# An antibody against the PX domain of sorting nexin-29

The binder covers a surface of the human sorting nexin-29 PX domain that joins a partly aromatic strand face, charged helical patches and a proline-rich tail. It is an antibody Fv, with heavy and light variable domains.

Target sequence: ALINVWIPSVFLRGKAANAFHVYQVYIRIKDDEWNIYRRYTEFRSLHHKLQNKYPQVRAYNFPPKKAIGNKDAKFVEERRKQLQNYLRSVMNKVIQMVPEFAASPKKETLIQLMPFFVDITPPG

Starting design: VH: EVQLVESGGGLVQPGGSLRLSCAASGFTFSTYSMNWVRQAPGKGLEWVGQIYGLLYDSTTHYAESVKGRFTISRDDSKNSLYLQMNSLKTEDTAVYYCARRDSSRFSRAYWGQGTTVTVSS VL: DIVMTQTPLSLSVTPGQPASISCKSSQSVVDDYGFSLFNWVLQKPGQSPQRLIYEIKNRDSGVPDRFSGSGSGTDFTLKISRVEAEDVGVYYCMQTLQGLTFGQGTKLEIK

Predicted structure:
Amino acid sequence: ALINVWIPSVFLRGKAANAFHVYQVYIRIKDDEWNIYRRYTEFRSLHHKLQNKYPQVRAYNFPPKKAIGNKDAKFVEERRKQLQNYLRSVMNKVIQMVPEFAASPKKETLIQLMPFFVDITPPG
Amino acid sequence: EVQLVESGGGLVQPGGSLRLSCAASGFTFSTYSMNWVRQAPGKGLEWVGQIYGLLYDSTTHYAESVKGRFTISRDDSKNSLYLQMNSLKTEDTAVYYCARRDSSRFSRAYWGQGTTVTVSS
Amino acid sequence: DIVMTQTPLSLSVTPGQPASISCKSSQSVVDDYGFSLFNWVLQKPGQSPQRLIYEIKNRDSGVPDRFSGSGSGTDFTLKISRVEAEDVGVYYCMQTLQGLTFGQGTKLEIK
């Protein structure tokens, strides 16, 4: 297909006590491919917004937050898989609900619909 | 295949104006930040300025040395980046490159071949 | 603005010998996700600049393993274990956190 999304890698970043995991999200739409880097809390924010816009998203499996042990390698790998499946479900929903995107998929259109997929960090 | 081709360079007198162009292909131009970088003869690389893509209203930023004299613009329908240079000085003599800003933290930077501007009386 | 300061500005190296280039940034180049947006760029004679290393130590595609990057905080180093004739050019450190800011360049020559 012309549209693909993966989470191929996870990185541990930040300083010791404030370390956090960053998920690499790979996107391909026709001739465009790019990567974005997102933390779990950004995925959760996306899920919250999408639930309000598309009620069917409430039924999608979204990995819950975890206060203790959330840096365990096994937990992080399972979360990576869950977030990947979640994003694939989201992409399928966008295709169903946005005919212009389905007929002519473009990076610009995806990014305008969901700024979560923007590859350039806004100025701070 | 990503390609960037600069044009519009030439000889101009101090105080004059010149407009450079950069034709882009092989990517969705409108969503990428673009940069101008220059290199004076025998000198190092100097960032001139940048323009963000559509999602950030194509906001521009400039090096102090060119602020107020140079203007960066883009025409996303023509996949083109522009540098309008006014009040040119001899120190603006350089090869000018357009560069696609790294769109992700680890993506490759892409550079054009450059176009030469000579400011001389 | 972030200032990148390179040393040395010139190196003359016998083929097969090592080379080392240092770069200091005036402030942190780490973004809000903890990635260091520090790069090494090579401009070979008569060519456009090309990226060699990104995020301090990661070699770009096609870059030989004799090139290695290291660093922490605001101090960074590029090493070439065995200089070859094809390595001639000007090496720049570059940050991409705020615009594109370059060091002064280090000209590498073969003796």
């Amino acid at each position: 297909a012309l549209i693909n999304v993966w989470i191929p890698s996870v990185f541990l970043r930040g300083k010791a006590a404030n370390a956090f995991h960053v998920y690499q999200v790979y996107i391909r739409i026709k001739d465009d491919e790019w990567n974005i880097y997102r933390r779990y809390t950004e995925f959760r924010s996306l899920h919250h917004k999408l639930q309000n816009k598309y009620p069917q998203v409430r039924a999608y499996n979204f990995p819950p937050k975890k206060a203790i042990g959330n840096k365990d390698a096994k937990f992080v790998e399972e979360r990576r898989k869950q977030l990947q499946n979640y994003l694939r479900s989201v992409m399928n929903k966008v295709i169903q609900m946005v005919p212009e995107f389905a007929a002519s998929p473009k990076k610009e259109t995806l990014i305008q619909l969901m700024p979560f997929f923007v590859d350039i960090t806004p100025p701070g | 295949e990503v390609q960037l081709v600069e044009s519009g360079g030439g000889l101009v007198q101090p105080g004059g104006s010149l407009r450079l162009s950069c034709a882009a292909s092989g990517f969705t131009f409108s969503t990428y930040s673009m940069n101008w970088v220059r290199q004076a003869p025998g000198k190092g690389l100097e960032w001139v300025g940048q323009i963000y893509g559509l999602l950030y209203d194509s906001t521009t930023h400039y090096a102090e040395s060119v602020k107020g004299r140079f203007t960066i613009s883009r025409d996303d329908s023509k996949n083109s980046l522009y540098l309008q240079m006014n009040s040119l000085k001899t120190e603006d003599t350089a090869v000018y490159y357009c560069a696609r800003r790294d769109s992700s933290r680890f993506s490759r930077a892409y550079w054009g071949q450059g176009t030469t501007v000579t400011v001389s009386s | 603005d972030i200032v990148m300061t390179q040393t040395p500005l010139s190196l003359s190296v016998t083929p097969g010998q090592p080379a080392s280039i240092s770069c200091k940034s005036s402030q942190s180049v780490v973004d809000d996700y903890g990635f260091s947006l520090f790069n090494w760029v090579l401009q070979k004679p008569g060519q456009s600049p090309q990226r060699l290393i990104y995020e301090i130590k990661n070699r770009d595609s096609g870059v030989p393993d004799r090139f290695s990057g290291s660093g922490s905080g605001t101090d960074f180093t590029l090493k070439i274990s065995r200089v070859e004739a094809e390595d001639v050019g000007v090496y720049y450190c570059m940050q991409t956190l705020q615009g594109l800011t370059f060091g002064q360049g280090t000209k590498l020559e073969i003796k």

However plausible they look, the structures and binding effects here are computed, not measured.

Binder residues carry H: or L: for the heavy or light chain, and target residues have no prefix. Numbering is sequential along each chain. Each step makes swaps in the best design so far, called the reference, and is compared with it.

## The heavy-chain loops and their light-chain neighbours

Q: Do H:Thr28Lys and H:Ser103Phe cost us anything in binding to the target?

A: Yes, predicted binding falls sharply. In the reference, H:Thr28 hydrogen-bonds to Asp32 and H:Ser103 rests against Asp119. The variant cannot be placed reliably, so its contacts offer no explanation. The starting design stays.

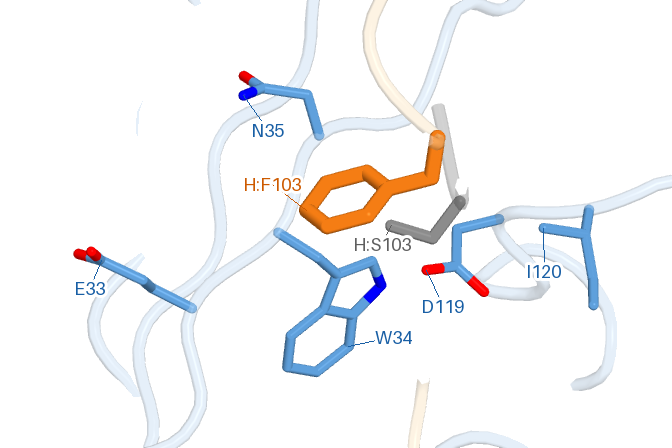
H:Ser103Phe is shown with Asn35, Asp119 and Ile120, the old side chain in gray, the new in orange and the target residues in blue. Only one of the repeated predictions is pictured each time, with dashes for its possible hydrogen bonds; only those that persist from model to model count as bonds in the text.

Q: Might you tell me if H:Ser103Glu with L:Gly99Tyr makes this a weaker binder?

A: Not weaker; slightly stronger, in fact, by prediction. Where serine meets Asp119, H:Glu103 in CDR-H3 lies along Ile120 and Thr121 and hydrogen-bonds to the Thr121 backbone. A carboxylate plausibly suits this exposed stretch of main chain. L:99 has no lasting target contact before or after, though an indirect contribution is possible. Both swaps enter the reference.

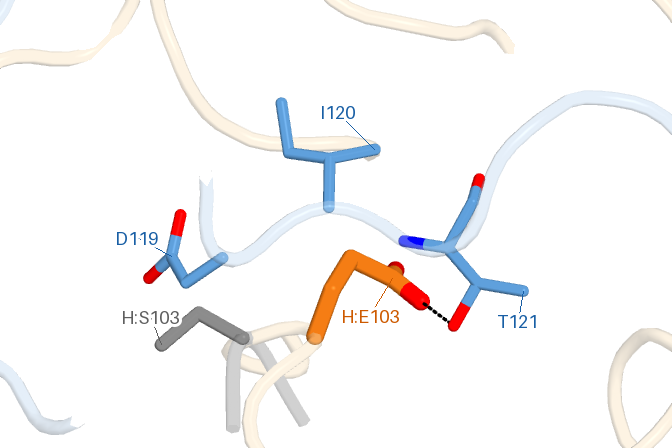
H:Ser103Glu is shown with Asp119, Ile120 and Thr121.

Q: I would be grateful to learn whether the H:Thr31Asn and L:Tyr33Lys variant is expected to keep, gain or lose binding.

A: It is expected to keep about the same binding. H:Asn31 exchanges packing against Glu108 for contact with Lys107 and a hydrogen bond to Asp32. L:Lys33 gives up the tyrosine's broad contact with Val22, Tyr37 and Arg39, and forms a salt bridge to Glu42 near the like-charged Arg38. Some CDR-H1 hydrogen bonds disappear too, so gains and losses may cancel. Neither swap is kept.

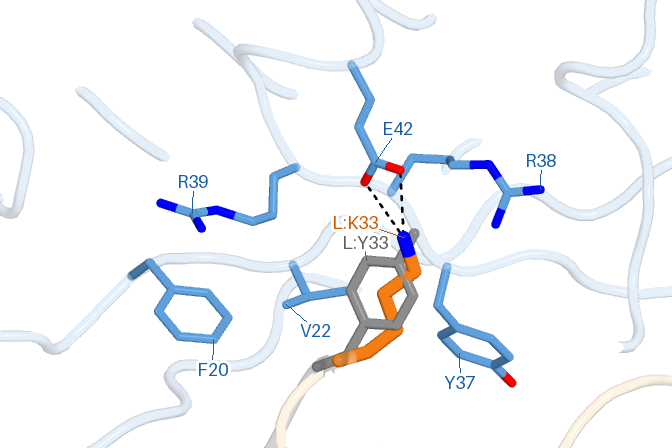
L:Tyr33Lys is shown with Val22, Tyr37, Arg38, Arg39 and Glu42.

Q: Is it true that H:Asp102Thr and H:Phe106Asn would leave binding unaffected?

A: No, modelled binding drops steeply. H:Asp102 has no steady partner on the target, while H:Phe106 leans on Tyr37 of the strand face. A small amide may be a poor substitute for that ring, or the aspartate may help shape the loop. With no dependable structure for the variant, both remain guesses. The reference stands.

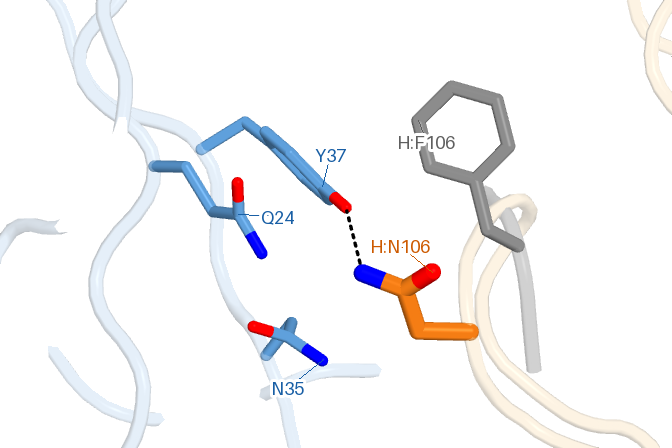
H:Phe106Asn is shown with Gln24, Asn35 and Tyr37.

Q: Do H:Thr31Phe and H:Ser104His cost us any binding?

A: Yes, predicted binding declines. H:Thr31 sits against Glu108, and H:Ser104 touches Asn35 while its backbone pairs with that of Asp119. Rings may crowd these sites, but the variant's placement is too uncertain to show it. Both swaps are dropped.

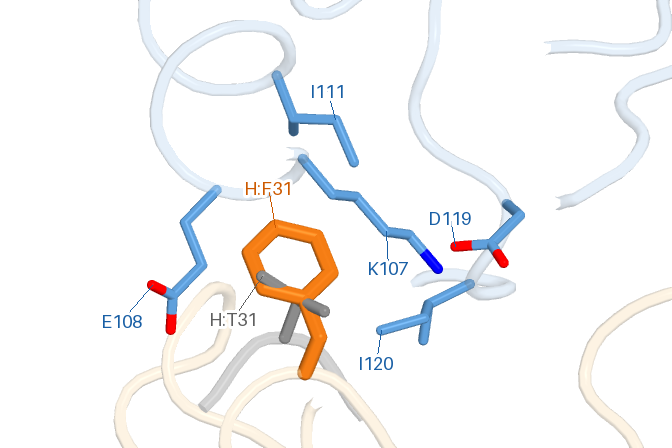
H:Thr31Phe is shown with Lys107, Glu108, Ile111 and Ile120.

Q: I was wondering whether H:Thr28Ser with H:Phe106Arg makes the binder weaker.

A: Not weaker; it is computed to be stronger. H:Ser28 retains a hydroxyl and the hydrogen bonds to Asp32. H:Arg106 still lies against Tyr37, as a long side chain with a flat guanidinium group can, although it brings positive charge near Arg13. These contacts do not readily explain the gain. Both swaps are carried forward.

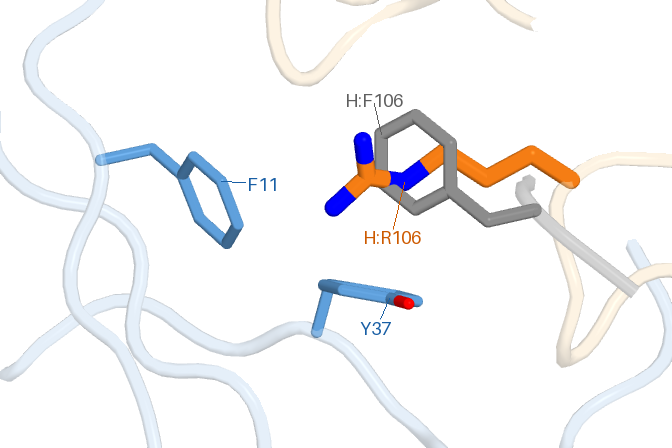
H:Phe106Arg is shown with Phe11 and Tyr37.

## The target's tail and nearby contacts

Q: Is the variant with H:Tyr56Val and H:Arg106Met expected to keep, gain or lose binding?

A: It is expected to lose a great deal. H:Val56 in CDR-H2 still reaches Pro122 and Pro123, but lacks the tyrosine's packing against Ile120 and its hydrogen bond to that residue's backbone. H:Met106 meets Asn35 instead of Tyr37, and H:Tyr52 also leaves Ile120. A looser hold on the tail is a plausible cause, though either swap could contribute. The reference is unchanged.

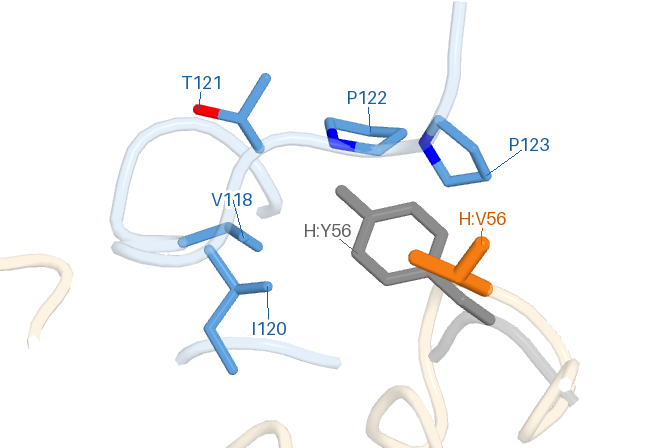
H:Tyr56Val is shown with Val118, Ile120, Pro122 and Pro123.

Q: Is it true that H:Ser30Asn, H:Glu103Leu and L:Glu55Lys would leave binding as it is?

A: No, predicted binding would be far lower. In the reference, H:Ser30 only grazes Glu108 and L:Glu55 has no stable contact, whereas H:Glu103 hydrogen-bonds to Thr121. A leucine side chain cannot do that, which makes it a suspect, but there is no trustworthy new complex to check. None of the swaps is kept.

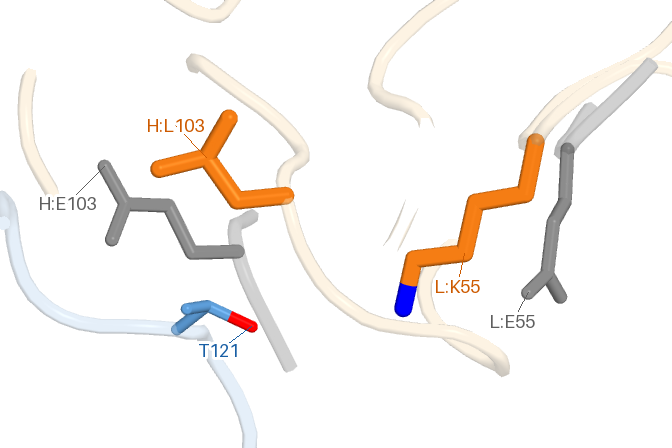
H:Glu103Leu and L:Glu55Lys are shown with Thr121.

## The helix around Glu108 and the strand face

Q: Is there a cost in binding to H:Thr31Lys with L:Phe35Trp?

A: Yes, the computed cost is large. H:Thr31 nestles among Lys107, Glu108 and Ile111, and L:Phe35 covers Phe11, Arg13, Val22 and Tyr37. Lysine might be repelled by Lys107, and tryptophan might overfill its site. The variant settles into no clear position, leaving both ideas unconfirmed. The reference stays.

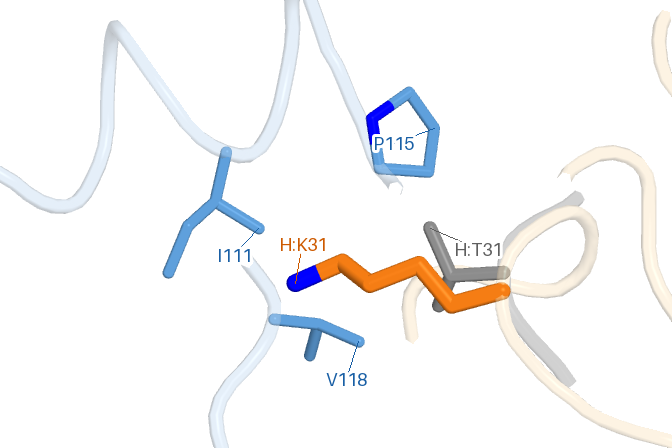
H:Thr31Lys is shown with Ile111, Pro115 and Val118.

Q: Could you tell me if H:Ser30His, H:Thr31Tyr and L:Tyr33Trp make a weaker binder?

A: Yes, a far weaker one in the prediction. H:Ser30 and H:Thr31 are small residues facing the helix, and L:Tyr33 hydrogen-bonds to Glu42. Every swap adds bulk, so crowding is possible, but the new contacts cannot be read with confidence. All are set aside.

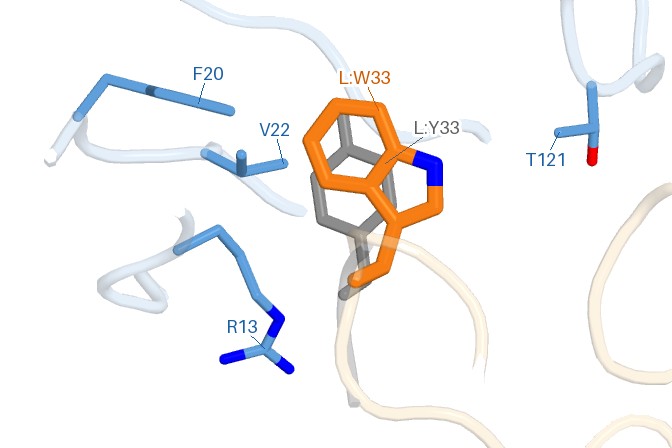
L:Tyr33Trp is shown with Arg13, Phe20, Val22 and Thr121.

Q: I would like to learn whether H:Thr31Val, H:Leu54Phe and L:Asp32Lys together should keep, gain or lose binding.

A: They are predicted to gain binding. H:Val31, shaped like threonine but nonpolar, keeps Lys107, Glu108 and Ile111 and adds Ile120. H:Phe54 lies against Glu108 and Gln112, which leucine only brushes. L:32 stays peripheral, skimming Phe20 and now Glu42 in place of Arg39. Fuller packing around the helix probably helps, although no swap is tested alone. All join the reference.

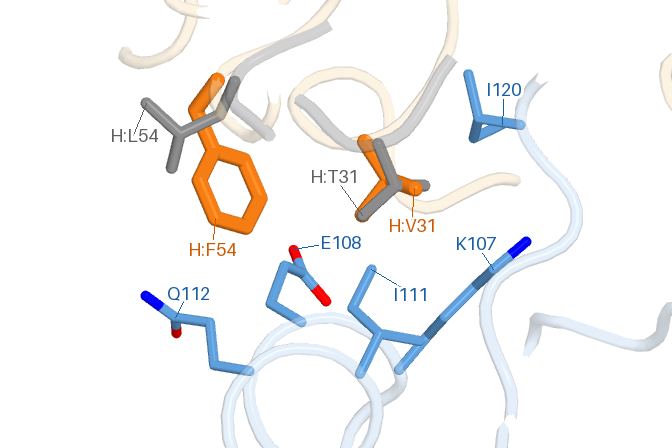
H:Thr31Val and H:Leu54Phe are shown with Lys107, Glu108, Ile111, Gln112 and Ile120.

Q: Is it true that H:Phe54Lys and H:Arg106Tyr would leave binding unaffected?

A: Yes, modelled binding is essentially unaffected. H:Lys54 replaces ring packing with a salt bridge to Glu108, and H:Tyr106 contacts Asn35 rather than Phe11 and Tyr37. H:Tyr56 also gains a hydrogen bond to the Ile120 backbone. The new polar contacts may offset the lost packing. The reference is retained.

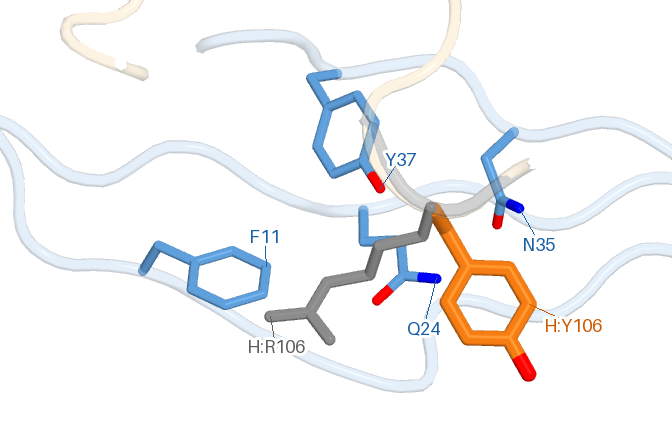
H:Arg106Tyr is shown with Phe11, Gln24, Asn35 and Tyr37.

## CDR-H2 and CDR-L1

Q: Do H:Tyr52Met and L:Phe35Asp cost us anything in binding?

A: Yes, predicted binding weakens. The antibody sits differently, and H:Met52 loses the tyrosine's contact with Pro122 and Pro123. L:Asp35 is away from the strand face, forming a salt bridge with Lys106 near the like-charged Glu108. That pairing seems a poor exchange for the packing of both rings. Neither swap is adopted.

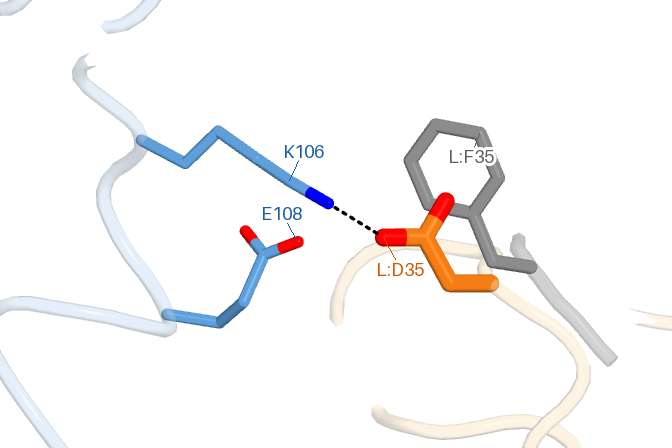
L:Phe35Asp is shown with Lys106 and Glu108.

Q: I wonder whether H:Tyr52Ile with L:Gly34Tyr makes this a weaker binder.

A: Yes, it is computed to be weaker. L:Tyr34 preserves the backbone hydrogen bond to Arg13 and adds contact with Gly14 and Phe20. However, H:Ile52 leaves Pro122 and scarcely reaches Pro123, while H:Val31 and H:Tyr56 lose Ile120. Losses along the tail may outweigh the added contacts. The reference stands.

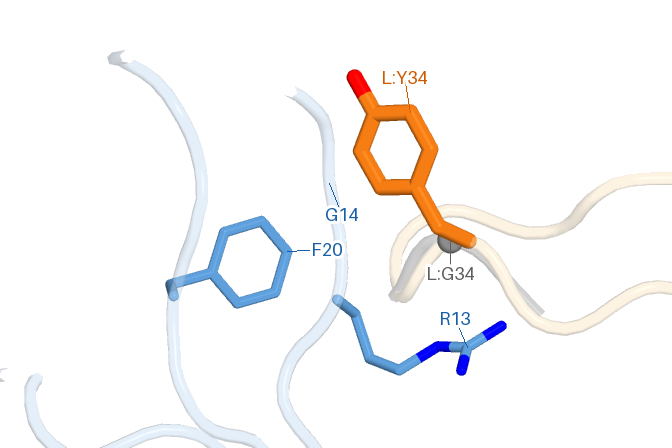
L:Gly34Tyr is shown with Arg13, Gly14 and Phe20.

## The whole interface

The best design carries H:Thr28Ser, H:Thr31Val, H:Leu54Phe, H:Ser103Glu, H:Phe106Arg, L:Asp32Lys and L:Gly99Tyr. It is predicted to bind far better than the start, with moderate confidence in its interface.

Final design: VH: EVQLVESGGGLVQPGGSLRLSCAASGFSFSVYSMNWVRQAPGKGLEWVGQIYGFLYDSTTHYAESVKGRFTISRDDSKNSLYLQMNSLKTEDTAVYYCARRDESRRSRAYWGQGTTVTVSS VL: DIVMTQTPLSLSVTPGQPASISCKSSQSVVDKYGFSLFNWVLQKPGQSPQRLIYEIKNRDSGVPDRFSGSGSGTDFTLKISRVEAEDVGVYYCMQTLQYLTFGQGTKLEIK

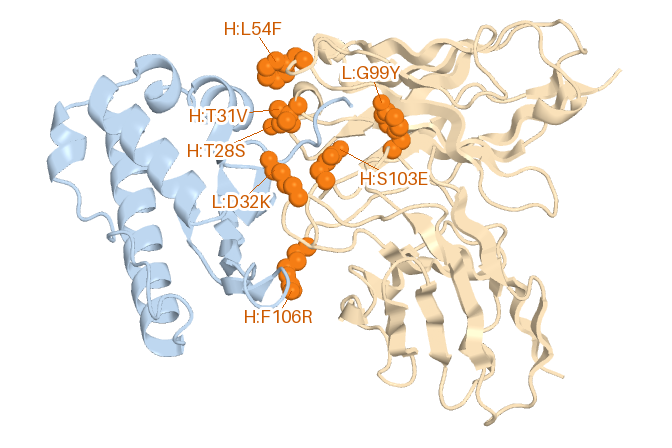
The final complex is shown with the target in pale blue, the binder in pale orange and the side chains that differ from the start as orange spheres.

Because the swaps come in groups, preferences at single positions are inferences. Along the tail, the predictions favor tyrosines at H:52 and H:56 against the prolines, and glutamate at H:103 to hydrogen-bond with Thr121. Around the helix, they favor compact valine at H:31, phenylalanine or perhaps lysine at H:54, and a small hydroxyl residue at H:28 for nearby Asp32. On the strand face, they favor phenylalanine at L:35, a partner for Glu42 such as tyrosine at L:33, and arginine or an aromatic residue at H:106.

The predictions argue against rings or lysine at H:31, hydrophobic residues at H:103, asparagine or methionine at H:106, tryptophan at L:33 or L:35, and removing the rings at H:52, H:56 or L:35.